# Mutating a nanobody against a HEAT repeat protein

The surface this nanobody covers, on a HEAT repeat protein from Sphingomonadaceae, is mostly helical. Aromatic and aliphatic side chains lie among many acidic ones, beside a terminal loop bearing two arginines.

Target sequence: MFEDEIVEKLRRLEVTDCHQERNSLALELSDTKDPRLFDSLVRLIQRPELLNNRGTLLYCLENYDCSSIVDLLVHLVETGNFEVSAAAEIILDEQRLRQP

Starting nanobody: EVQLVESGGGVVQPGGSLRLSCAASGFRFSNSSMYWYRQAAGIERELIASITLGGKTNYVKSVKGRFTISRDNSENTMYLQMNSLRAEDTGLYYCAKLTREFLGNLANGEPPLFYWGQGTLVTVSS

Predicted starting complex, target first:
């Protein structure tokens, strides 16, 4: 995927109102491992209007080192619905980000 | 490997109490939410209570106020205190933990995958 395609898809990812398009863009961009996707995903999962439509976004975050967002993930475990809370917990556990 | 072993089931009269235990091993128990499900004959398993890694509890309406979920992270054990038992509470009780594959299933719109114990039987009868 060329740089121009990545930049346009990142822009579209952040502005689309269509959950299916957003999820498709996130999955497609996740294959590139582009660090800019991480920043976009972190912003998107904090948007309250997305609510229960954040599952795929959290799935894409699993592919990145989430050590910088431990507090956000803990917050999502505590405040999210079943799917969001479970997804955030899986990231915390799989990346060993929360120690007893 | 993840192992979940339920115990504490038995036969009890209506209005009675039971305390179920789930002994867990093979994963970081203190970093995992835990779940109690039950299954009556001829019905799919239903979630009845959950407890997050931070100790937040949730219950379905039919058990709220009668059942209490708790955890002891030092013993890797989850509990379900069941009070004021009714005939409708009869069934197999399972503890459960989400699998790593949950995120992939979520992205595809599939049901969540769980690790399950073998279940412990609760019978409420006179």

Numbering runs sequentially along each chain, without an antibody scheme. Every structure and outcome here is a computed prediction, untested by experiment. Each step mutates the incumbent, the best binder so far.

## Step 1: S33D/T99M

Binder S33, in CDR1, hydrogen-bonds to target E89 through backbone and side chain, while T99, in CDR3, grazes target I90. With S33D/T99M on the binder, predicted binding is sharply down. No reliable pose emerges. Aspartate may repel E89, though the methionine could also contribute.

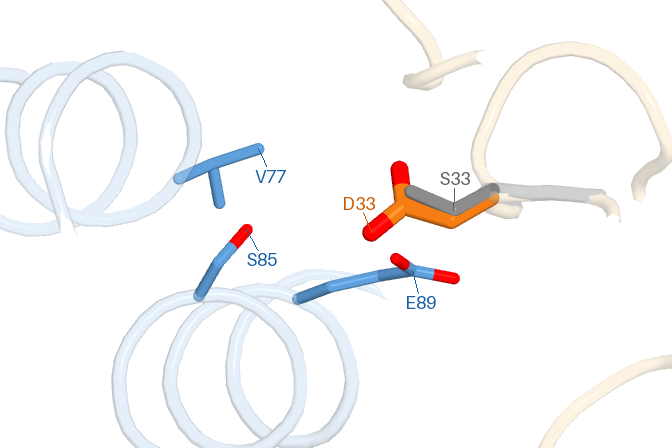
S33D overlaid on the earlier pose near target V77, S85 and E89, with the old side chain gray, the new orange and target residues blue. Each close-up shows one of several predicted models, with close polar atoms joined by dashes; only those that persist from model to model count as bonds in the text.

## Step 2: R28I

Binder R28, in CDR1, rests against target R96 despite their like charges. When introduced into this binder, R28I impairs predicted binding. The pose is uncertain, and the contacts do not explain why removing an apparent repulsion hurts.

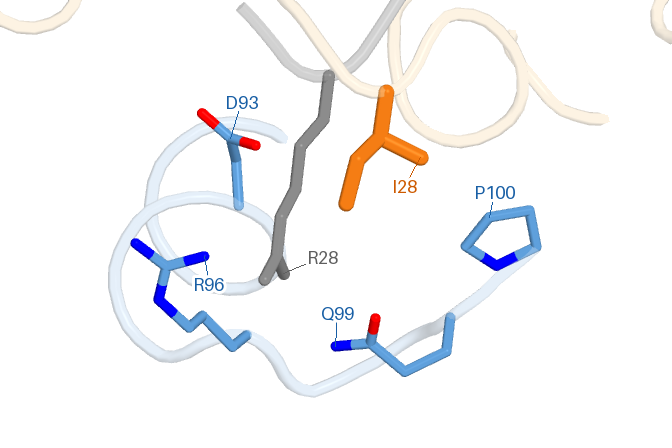
R28I with target D93, R96, Q99 and P100.

## Step 3: Y35L/F102I

Binder Y35 (CDR1) and F102 (CDR3) both touch target F82, and F102 also meets E83, A86 and I90. For predicted binding, Y35L/F102I is detrimental. The variant cannot be placed reliably. Lost aromatic packing may matter, but neither mutation is isolated.

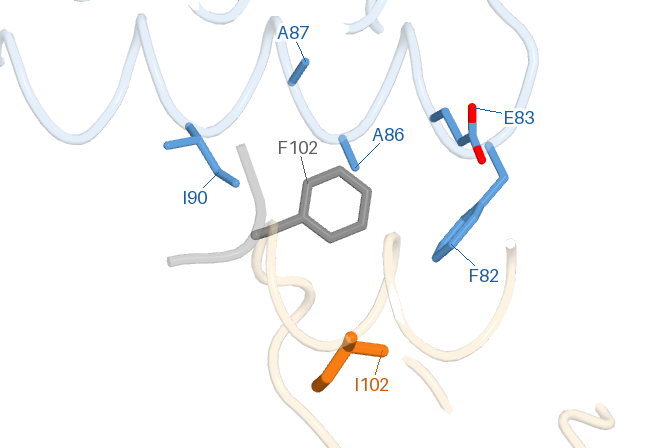
F102I overlaid on the earlier pose near target F82, A86 and I90.

## Step 4: S32R/K56R

Binder S32 (CDR1) scarcely reaches target E89, and K56 (CDR2) hydrogen-bonds to the target backbone at E78. With S32R/K56R, modelled binding is up, and this becomes the incumbent.

R32 forms salt bridges with target E89 and D93, while R56 holds no lasting contact. Binder N31 gains packing against D93, and binder L98 leaves target A86. Arginine's reach to two carboxylates a helical turn apart suggests that R32 drives the gain, although the paired mutations leave this unproven.

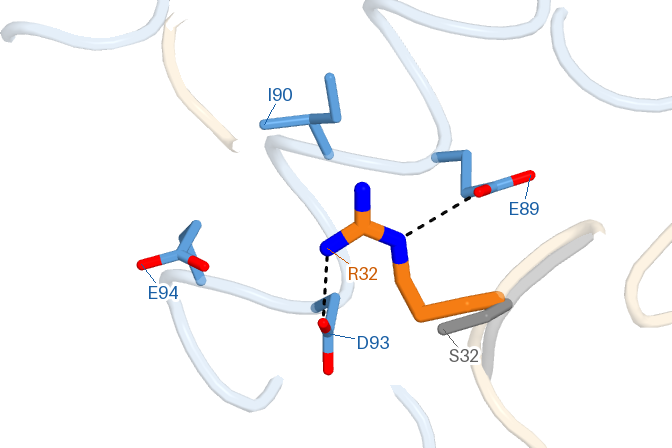
S32R with target E89, I90, D93 and E94.

## Step 5: R28D

Binder R28, still against target R96, now makes a salt bridge to target D93 and hydrogen-bonds to its backbone. Introducing R28D greatly impairs predicted binding. No dependable pose results. Charge reversal plausibly turns attraction to D93 into repulsion.

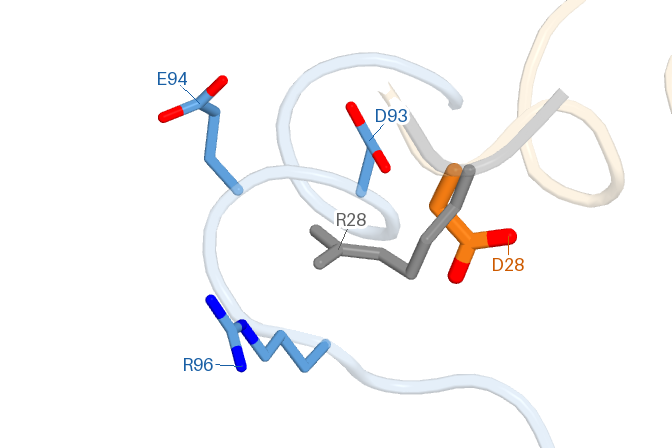
R28D with target D93, E94 and R96.

## Step 6: R28G

Glycine replaces the same binder arginine, which contacts target D93 and R96. For computed binding, R28G is detrimental. G28 makes no persistent contact, though binder R56 gains a hydrogen bond to the backbone of target V77. Glycine removes the salt bridge without adding negative charge, perhaps explaining why it costs less than aspartate.

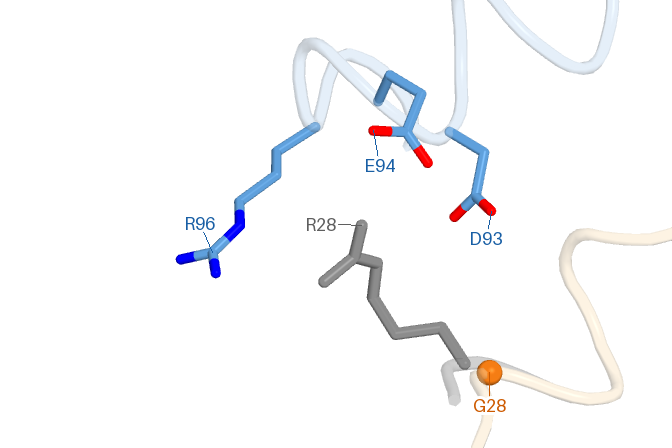
R28G with target D93, E94 and R96.

## Step 7: R28E/R100Y

Binder R28 pairs with target D93, and R100, in CDR3, forms a salt bridge with target E94. With R28E/R100Y, predicted binding falls steeply. The pose is unresolved. Removing two positive charges and adding a negative one probably suits this acidic helix poorly.

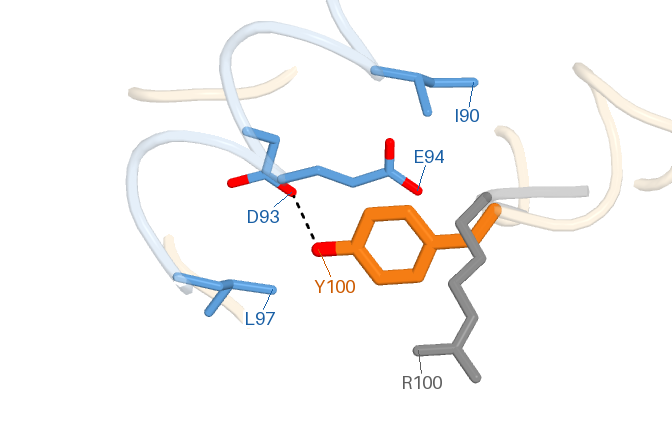
R100Y with target I90, D93 and E94.

## Step 8: R28I/S33T

Binder R28 engages target D93 and R96, while S33 hydrogen-bonds to target E89. In this binder, R28I/S33T is predicted to impair binding. T33 preserves serine's hydrogen bonds, but I28 only brushes D93. Losing the arginine is the likelier cause, consistent with step 2.

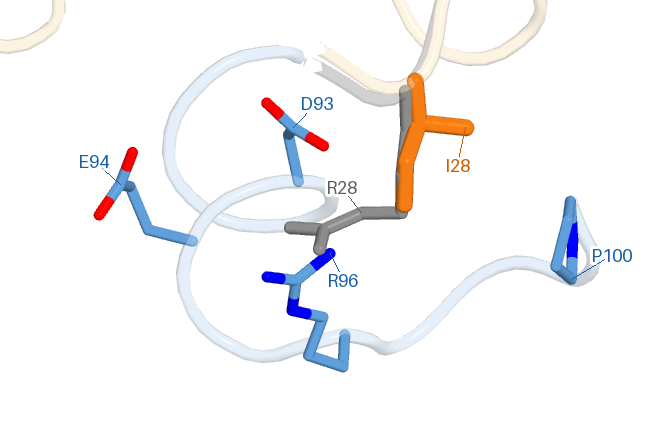
R28I with target D93, E94, R96 and P100.

## Step 9: S33N

Asparagine replaces binder S33, the hydrogen-bond partner of target E89. For predicted binding, S33N is beneficial, and it joins the incumbent.

N33 keeps the bonds to E89, lies against it and adds a hydrogen bond to target S85. Binder T52 and G54 gain hydrogen bonds to target E78, and L98 returns to target A86. The longer, neutral amide seems to span polar groups that serine cannot.

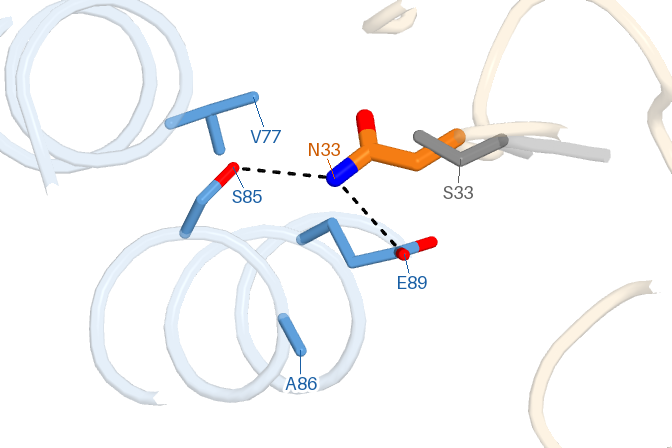
S33N with target V77, S85, A86 and E89.

## Step 10: F114L

Binder F114, in CDR3, leans on target F82. With F114L, expected binding is down. L114 has no stable contact, and binder P112 also loses F82. The larger ring may help hold this part of the loop against the target.

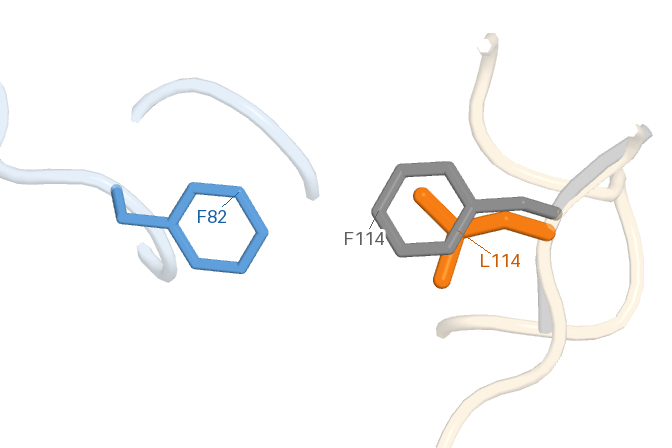
F114L with target F82.

## Step 11: N31L

Binder N31, in CDR1, hydrogen-bonds to target D93 and R96. Introducing N31L has essentially no effect on predicted binding, so the incumbent stays. L31 settles against target R98 and P100, while binder F102 loses target A87. New packing may offset the lost hydrogen bonds.

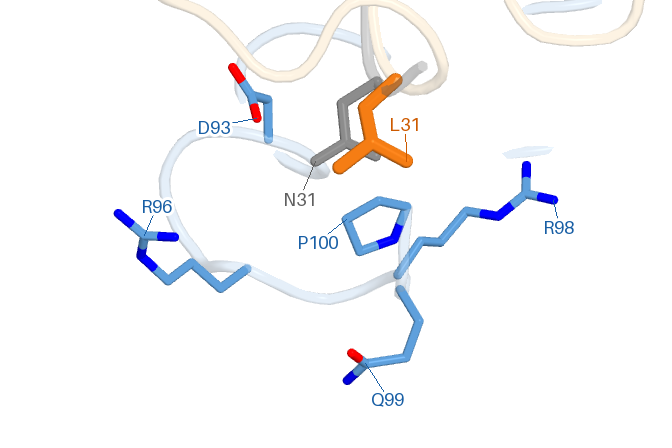
N31L with target D93, R96, R98 and P100.

## Step 12: R100K/F102S

Binder R100 now forms salt bridges with target D93 and E94, and F102 covers target F82, A86, A87 and I90. For modelled binding, R100K/F102S is beneficial, and both mutations are carried forward.

K100 lies against E94, and S102 just skims I90. Binder N31 gains a hydrogen bond to target R98, while binder L106 shifts from target G55 to F82. The contacts do not readily explain the gain, since both mutated positions lose interactions. CDR3 may settle more comfortably, but neither mutation can be credited alone.

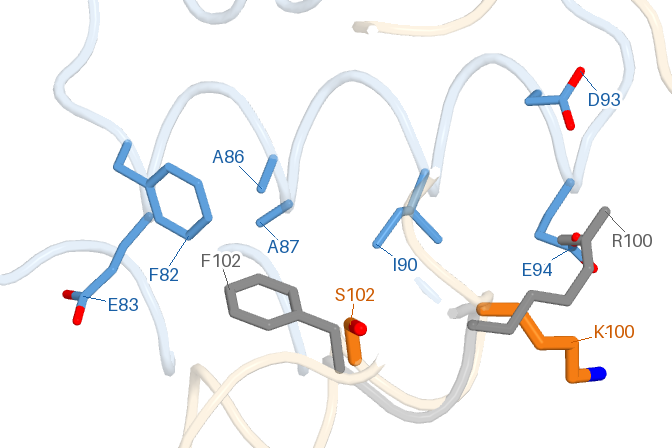
R100K/F102S with target F82, A86, I90, D93 and E94.

## Step 13: N33G/S102R

Binder N33 hydrogen-bonds to target S85 and touches E89, while S102 skims target I90. With N33G/S102R, predicted binding drops sharply. There is no trustworthy pose. Glycine gives up the amide's contacts, and arginine may fit badly on a largely nonpolar patch; either could be responsible.

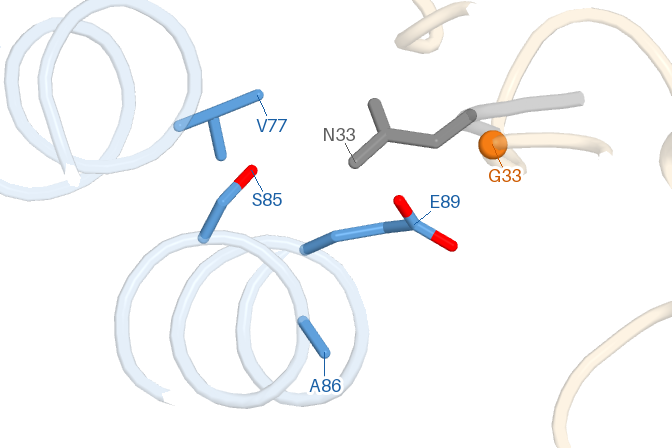
N33G with target V77, S85, A86 and E89.

## Step 14: T99N/P112E

In the binder's CDR3, T99 grazes target I90 and P112 rests on target F82. Introducing T99N/P112E impairs computed binding. Neither new residue keeps a contact, and binder A107 loses target Y59, although binder N33, L106 and F114 gain interactions. Exchanging a rigid, nonpolar proline for a charge near F82 is a plausible cause, but it is not tested separately.

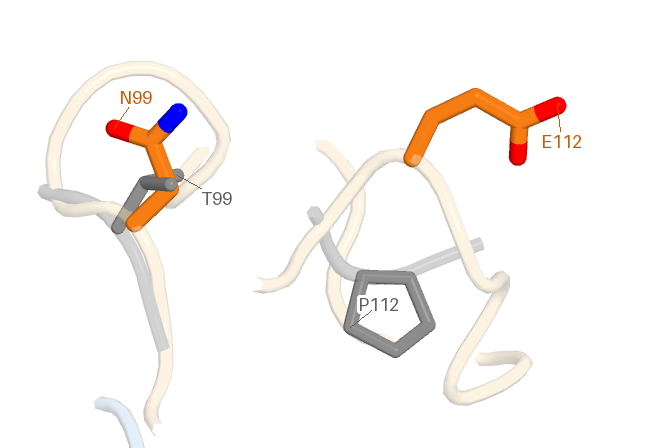
T99N/P112E, with the old binder overlaid on the new pose and no target residue near enough to draw.

## Step 15: N31L/L53M

Binder N31 now hydrogen-bonds to target R98, and L53, in CDR2, touches target V77. For predicted binding, N31L/L53M is roughly neutral, and it is not kept. L31 meets target R98, Q99 and P100, M53 meets target V74, V77 and R98, and binder L98 gains target I90. Again, packing appears to trade about evenly with hydrogen bonding.

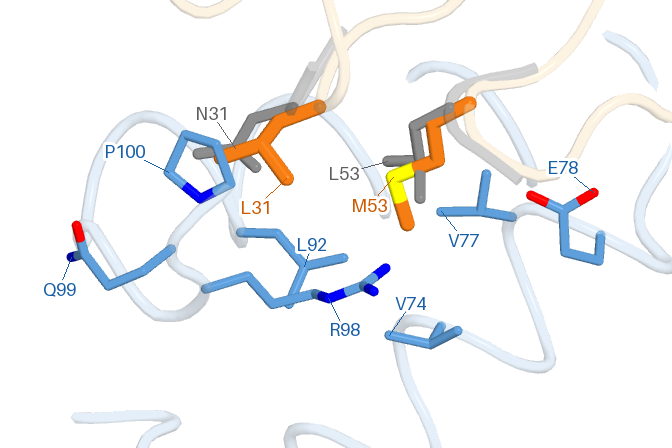
N31L/L53M with target V74, V77, R98, Q99 and P100.

## Step 16: R28T/N33T

Binder R28 contacts target D93 and R96, and N33 contacts target S85 and E89. With R28T/N33T, predicted binding is down. T28 touches target P100 instead, and T33 hydrogen-bonds to E89 but not S85. Binder N31 and R56 also lose hydrogen bonds, to target R98 and G80 respectively. Threonine may be too short at either position.

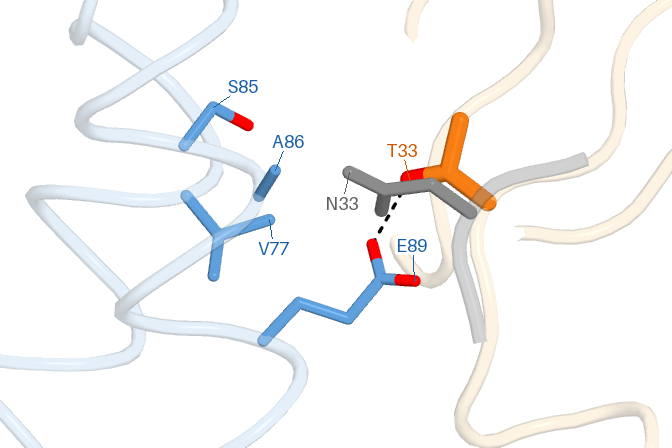
N33T with target V77, S85, A86 and E89.

## The resulting design: S32R/S33N/K56R/R100K/F102S

The incumbent from step 12 is the best of the series. Its predicted binding ranks far above the start, and its interface is modelled with confidence.

Final nanobody: EVQLVESGGGVVQPGGSLRLSCAASGFRFSNRNMYWYRQAAGIERELIASITLGGRTNYVKSVKGRFTISRDNSENTMYLQMNSLRAEDTGLYYCAKLTKESLGNLANGEPPLFYWGQGTLVTVSS

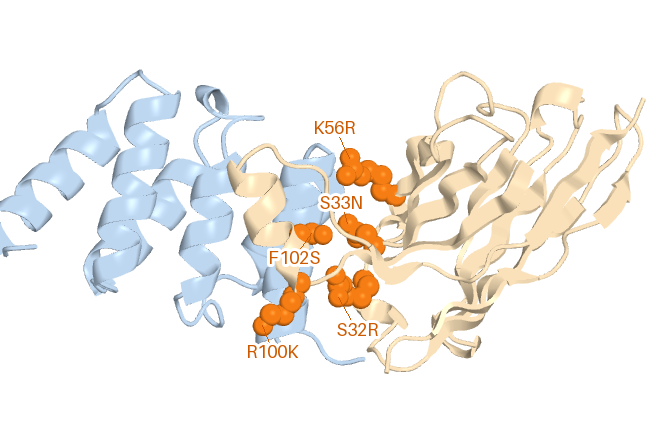
The final complex, with the target pale blue, the binder pale orange and side chains that differ from the start as orange spheres.

## What this target wants from a binder

Along the acidic helix, the predictions favor long, positive side chains: binder R28 at target D93, R32 at target E89 and D93, and K100 beside target E94. Support is strongest for R28, since every variant replacing it ranks lower. At binder position 33 they favor a neutral amide reaching target S85 and E89, while polar groups in CDR2 engage target E78 and the nearby backbone.

Around target F82, they favor aromatic and nonpolar residues: binder Y35, L106 and P112, plus F114, whose direct contact comes and goes. Binder L103 and A107, never varied here, cover target Y59, with L103 also reaching A87 and I90. Binder position 102 can be small, at least alongside K100, and position 31 tolerates leucine, with or without methionine at 53.

The predictions argue against acidic residues at binder position 28 and against trimming F114 to leucine. Paired mutations suggest, less directly, avoiding aspartate or glycine at 33, leucine at 35, arginine at 102 and glutamate at 112.